The target was carbon monoxide dehydrogenase subunit G from Sulfobacillus thermosulfidooxidans.

Target sequence: MNIMEHISVPLEPDALWEMLTKDFEQVAQCLPGLWEFTWEEDNRYHMQMSVKVGPVAMNFVGELLLKQIDAANKILQMESTARDPKMASSTTMNLTIQLKEDGDGSLIVVDAQVDVRGKAASLGWGMIQPKAKSLMKDFAKNLKGLVTEPTT

Starting nanobody, numbered sequentially along the chain: QVQLQESGGGSVQAGGSLKLSCAASGRISSTYNMGWFRQAPGQDREFVATINSDDMSIYADSVKGRFTISRDNAKNTGYLQMNSLKPEDTAVYYCAATKLGGYSKEDRYDYWGQGTQVTVSS

Predicted structure:
Amino acid sequence: MNIMEHISVPLEPDALWEMLTKDFEQVAQCLPGLWEFTWEEDNRYHMQMSVKVGPVAMNFVGELLLKQIDAANKILQMESTARDPKMASSTTMNLTIQLKEDGDGSLIVVDAQVDVRGKAASLGWGMIQPKAKSLMKDFAKNLKGLVTEPTT
Amino acid sequence: QVQLQESGGGSVQAGGSLKLSCAASGRISSTYNMGWFRQAPGQDREFVATINSDDMSIYADSVKGRFTISRDNAKNTGYLQMNSLKPEDTAVYYCAATKLGGYSKEDRYDYWGQGTQVTVSS
């Protein structure tokens, strides 16, 4: 299933690109429910995340791989795989982010393809999509706060 | 701007219980995470527990099964129920809040309380 989102950020594209590519771990922390997101090797990051989808608690352990970093077009491509052993479930996400100019700031174009397998797949798109959209909305709010606050 | 104030600290004998509270003065939105940390004299501040925006929680191994973190969003208050207390639990306990992930890591928290002393005698 596919999720398309646009995020307006009050930071010009070159500065935002530098933040995304050089402070990626900090940016990832804008995602609610993320317990752990740490570099392992090459372009691979370890992650742990806990969220509720409807009435069901999900506890994911997995990784994220940066597949492409295209500075000329300001495109990031990522693949994330995660498992919830308790729910006998897994997810795969293919994420493409592109930065575009938007007045004095940037527009982030997000294209996410999400595949859910195992018991969690029985929740259906009607439960998964609203949660995914809510996470993206909260990520956007946290990212805007991050780019407007002084670094400490 | 969020301000945090801990309460409920004190002295108890080993095996006893205490419940800490963390009152927030600003609105804690559904995206805020609340955590508890502690610092014994001469030691680094260490993670105790955190509860995320979905009311899911994680604990340090040293307190699992003995401590329970919770919160009441209507009262803007977090709680730490501490059971089966040990002398090793003696520390100043701090509550903290953040909108960011990485909840077990001290440097991810934006707002901190002043701390409340917990003393567990043998």

All structures and binding effects were predicted computationally, and none was measured.

## Trial 1: N52Q

N52Q, in the binder's CDR2, ranked lower than the starting design. The replacement kept the amide group but lengthened the side chain by one carbon. Neither sequence could be placed reliably on the target, so no contact could account for the difference.

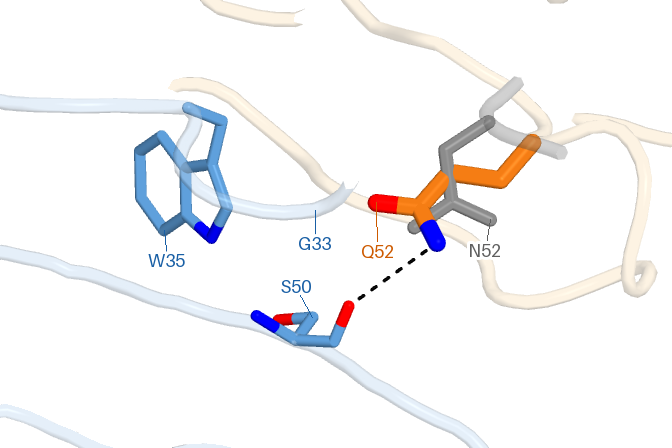
N52Q is shown near target G33, W35 and S50, with the old side chain in gray, the new one in orange and target residues in blue. Throughout, dashed lines are the polar contacts of just the one model drawn; some don't hold up in repeat predictions, and the text doesn't count them.

## Trial 2: S53D/G102D

The calculation disfavored S53D/G102D relative to the start. The pair added one negative charge to CDR2 and another to CDR3, where it also removed a flexible glycine. The binding geometry remained uncertain, and the two effects could not be separated.

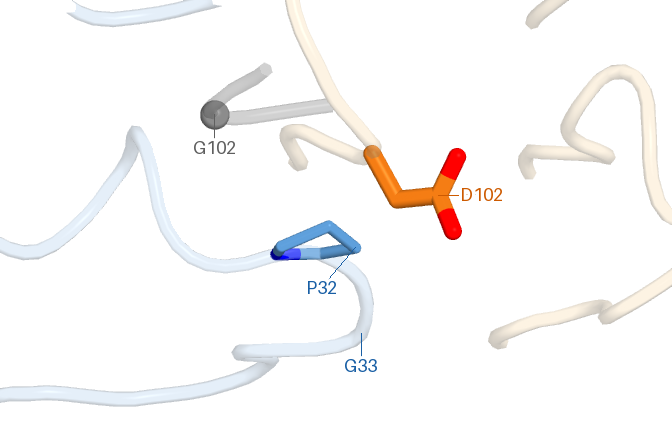
G102D is shown with target P32 and G33, with the old binder superimposed on the new pose.

## Trial 3: L100Y/R108F

With L100Y/R108F, predicted binding was weaker than for the start. Two aromatic rings entered CDR3, replacing an aliphatic side chain and a positively charged one. No dependable pose showed whether one or both were responsible.

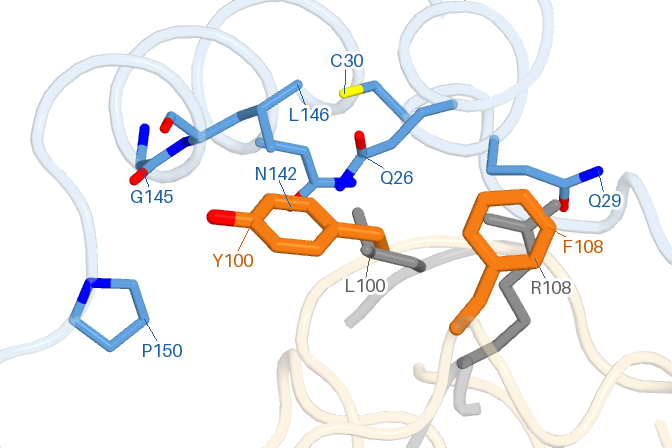
L100Y/R108F is shown with target Q26, Q29, C30, N142, G145, L146 and P150.

## Trial 4: G101Q/G102M

G101Q/G102M ranked below the starting design. Two adjacent CDR3 glycines gave way to long side chains. Glycine permits backbone shapes that other residues adopt poorly, so the loop may have lost useful freedom, although no reliable structure supported this inference.

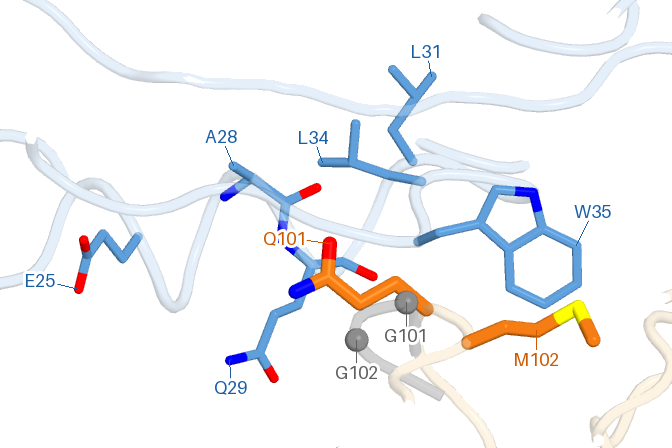
G101Q/G102M is shown with target E25, A28, Q29, L31, L34 and W35.

## Trial 5: G102S/K105T

G102S/K105T was disfavored by the calculation. It placed two small hydroxyl-bearing residues in CDR3 at the expense of a glycine and a positive charge. The binder's placement was too uncertain to explain the decline, and the starting design was retained.

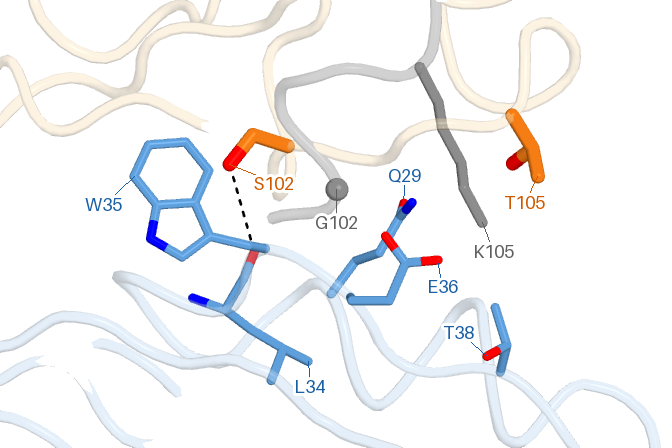
G102S/K105T is shown with target Q29, L34, W35, E36 and T38.

## Trial 6: N52F/L100A

N52F/L100A gave weaker predicted binding than the start. A small polar residue in CDR2 became a large hydrophobic one, while a CDR3 leucine was cut back to alanine. No trustworthy contacts were available for judging either replacement.

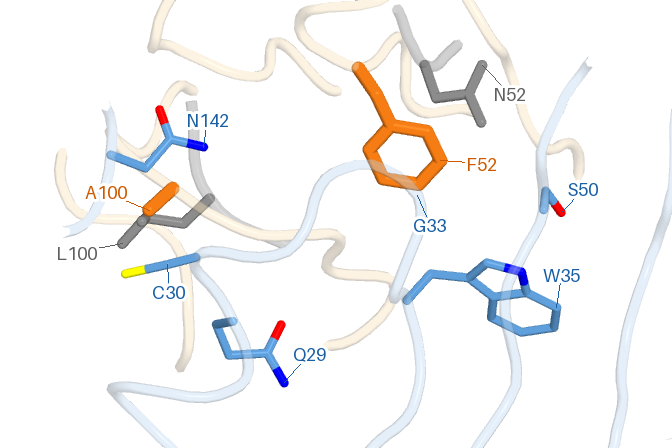
N52F/L100A is shown with target Q29, C30, G33, W35, S50 and N142.

## Trial 7: G101Q/Y103L

The CDR3 pair G101Q/Y103L ranked lower than the start. Glutamine again replaced binder G101, this time alongside the loss of an aromatic ring and its hydroxyl at position 103. Both variants carrying G101Q had now fallen behind, but neither isolated it or produced a reliable pose.

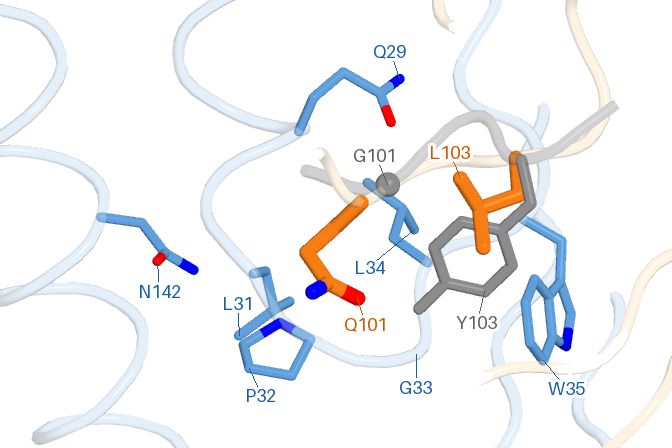
G101Q/Y103L is shown with target Q29, L31, P32, G33, L34, W35 and N142.

## Trial 8: M56D

The calculation disfavored M56D, in CDR2, against the start. A flexible hydrophobic side chain became a short, charged one, which is generally costly to bury. Without a settled pose, that explanation was only a possibility.

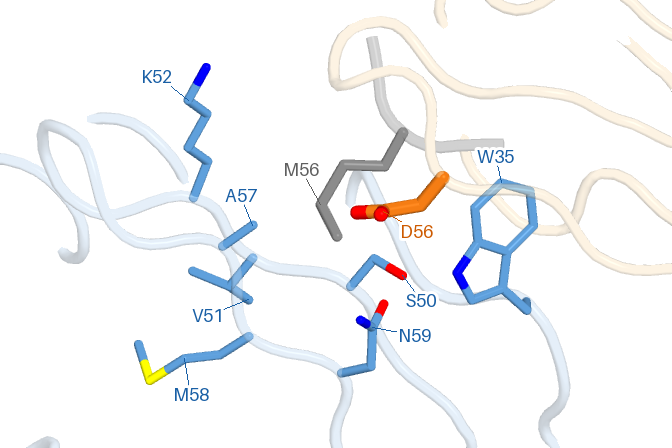
M56D is shown with target W35, S50, V51, K52, A57, M58 and N59.

## Trial 9: S29R/N52S

Predicted binding was weaker with S29R/N52S. The pair added a long, positive side chain to CDR1 and shortened a polar one in CDR2. Uncertain placement left the result unexplained, and the starting sequence remained the best design so far.

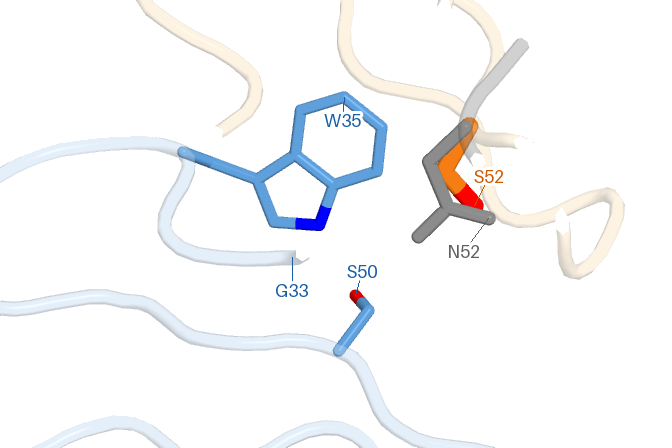
N52S is shown with target G33, W35 and S50.

## Trial 10: I58K

I58K, in CDR2, ranked higher than the start and was carried forward. Binder I58 had no dependable contacts, whereas the variant adopted a credible pose in which K58 lay against W35, on a target strand. Lysine's long carbon chain can cover an aromatic face while its charged tip stays in water, a combination that may have suited this site better than branched isoleucine.

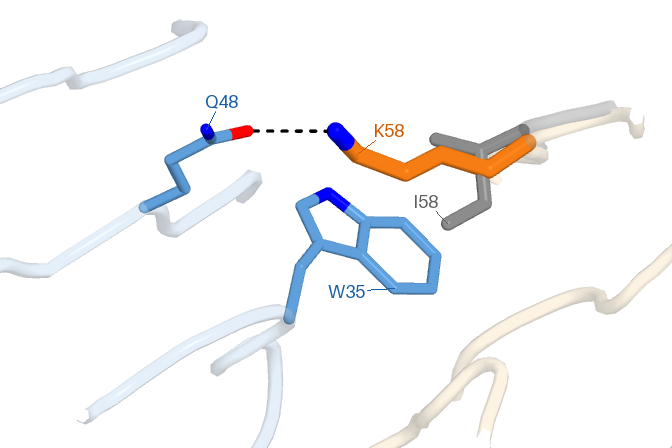
I58K is shown with target W35 and Q48.

## Trial 11: M56F

M56F ranked far lower than the best design so far, the I58K variant. Binder M56 had rested against S50, V51, K52 and A57 on the target's strands, and with phenylalanine the binder could no longer be placed reliably. Hydrophobic character alone was apparently insufficient. Methionine can bend to follow a surface that a rigid ring may fit poorly.

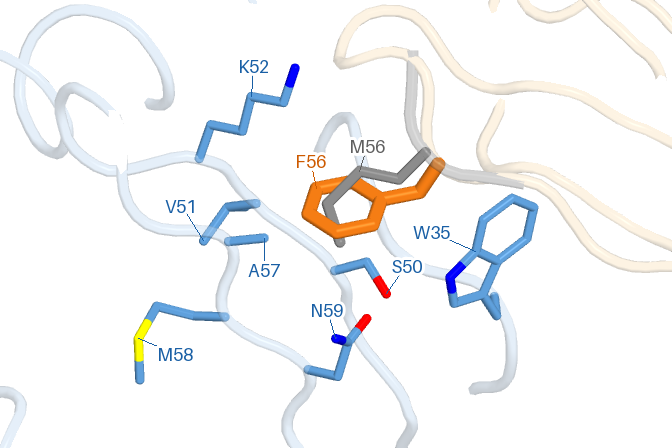
M56F is shown with target W35, S50, V51, K52, A57, M58 and N59.

## Trial 12: M56Q/G101V

M56Q/G101V was strongly disfavored relative to the I58K design. Binder M56 had covered the strand patch, and binder G101 had formed a backbone-to-backbone hydrogen bond with Q29, in a target helix. The variant had no dependable pose. Glutamine made position 56 more polar and valine may have crowded the backbone contact, but either could have caused the loss.

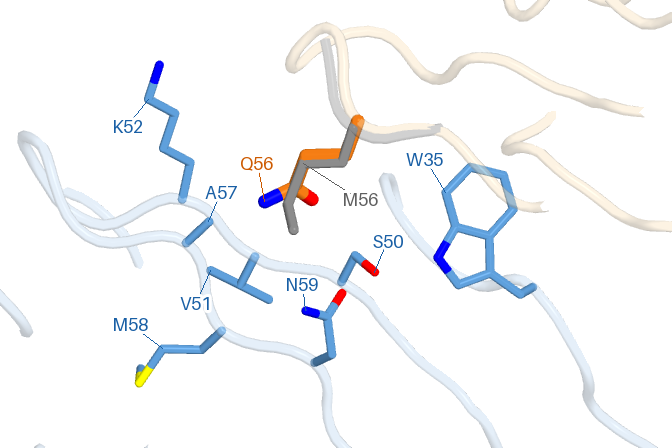
M56Q is shown with target W35, S50, V51, K52, A57, M58 and N59.

## Trial 13: S57W

S57W, in CDR2, weakened predicted binding relative to the I58K design and was dropped. Binder S57 had only grazed target W35, and the tryptophan variant lost the well-defined pose. That marginal contact did not establish a cause, though the large ring may have disturbed its interface neighbors, binder M56 and K58.

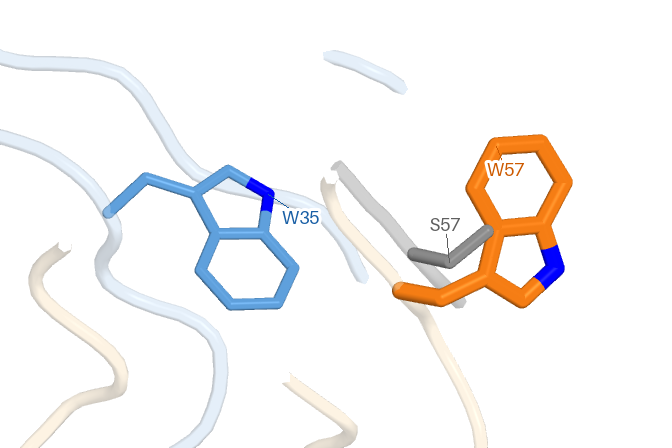
S57W is shown with target W35.

## Trial 14: L100Y/Y103S

L100Y/Y103S, in CDR3, ranked far higher than the I58K design and was added to it to form the best design so far. Binder L100 had lain against target Q29 and C30. Y100 instead contacted N142, G145 and L146 on another helix and formed hydrogen bonds with the G145 backbone and with E149 in the following loop. Binder Y103 had rested on target W35, whereas S103 hydrogen-bonded to that residue's backbone.

Tyrosine plausibly supplied both a packing surface and a polar anchor, while the smaller serine may have allowed a closer approach to the strand. The gain belonged to the pair, since neither replacement was tested alone. L100Y had also ranked lower when combined with R108F in the starting sequence, so its value may depend on the surrounding residues.

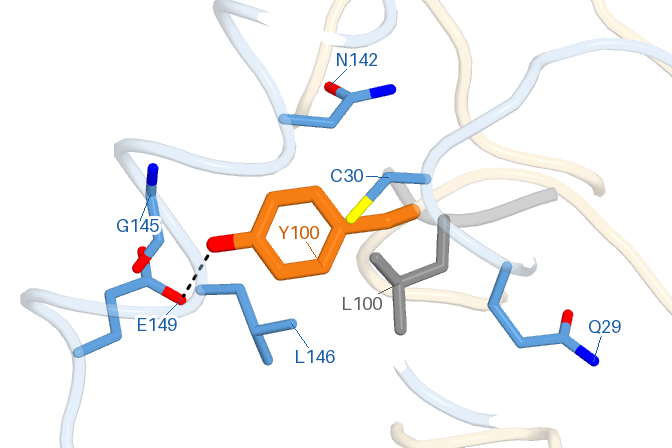
L100Y is shown with target Q29, C30, N142, G145, L146 and E149.

## Trial 15: G101L

G101L gave much weaker predicted binding than the best design so far and was not kept. Binder G101 had maintained its backbone hydrogen bond with target Q29, but the leucine variant had no reliable placement. Leucine can make the same backbone bond, so the likelier problem was crowding or an altered loop shape. This reading also fitted the paired trials with glutamine or valine here.

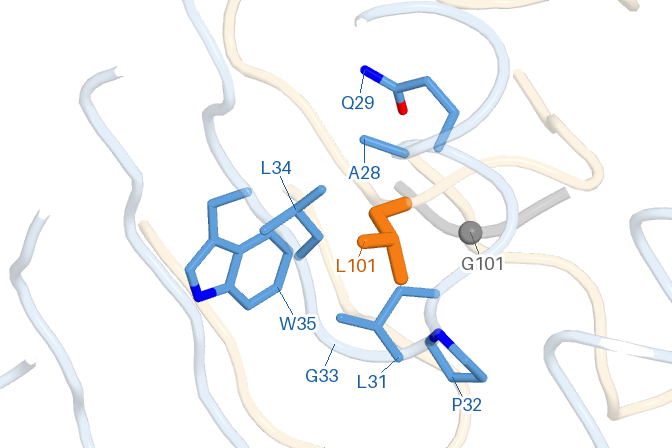
G101L is shown with target A28, Q29, L31, P32, G33, L34 and W35, with the variant superimposed on the earlier design's pose.

## Final design and target preferences

The best design overall was I58K/L100Y/Y103S. It ranked far higher than the start, and its interface was predicted with moderate confidence.

Final sequence: QVQLQESGGGSVQAGGSLKLSCAASGRISSTYNMGWFRQAPGQDREFVATINSDDMSKYADSVKGRFTISRDNAKNTGYLQMNSLKPEDTAVYYCAATKYGGSSKEDRYDYWGQGTQVTVSS

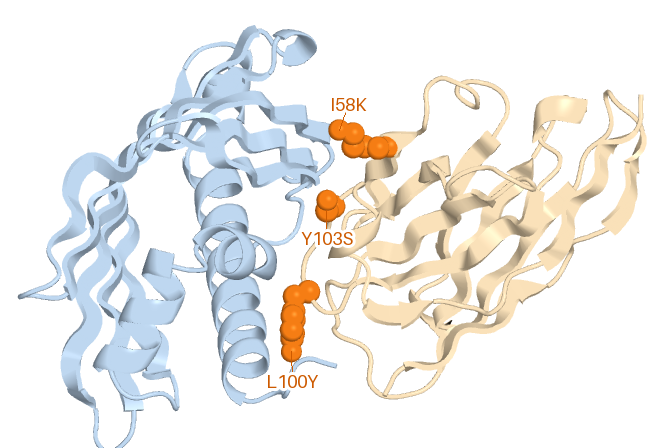
The final complex is shown with the target in pale blue, the binder in pale orange and the side chains that differ from the start as orange spheres.

On the target's strands, the predictions favored slender or small side chains around W35. Binder T50, N52 and K58 all lay against it, with N52 also hydrogen-bonding to the target S50 backbone and K58 to target Q48. Binder M56 covered target S50, V51, K52 and A57. Nearby, binder D54 hydrogen-bonded to the target K52 backbone and formed a salt bridge with target K131.

On the helical side, binder S29 and T31 hydrogen-bonded to target N142, T31 also contacted target P32 and D138, and binder R108 rested on target Q29. These contacts, like those of T50 and D54, were not tested by single replacements.

Overall, the predictions favored a small amide at binder position 52, flexible hydrophobic methionine at 56, lysine at 58 and glycine at 101, next to the target Q29 backbone. They also favored tyrosine at 100, reaching target N142, G145, L146 and E149, together with serine at 103 for the W35 backbone. They argued against lengthening binder N52, placing a negative charge or a rigid ring at 56, adding a bulky ring at 57 and putting a large side chain at 101.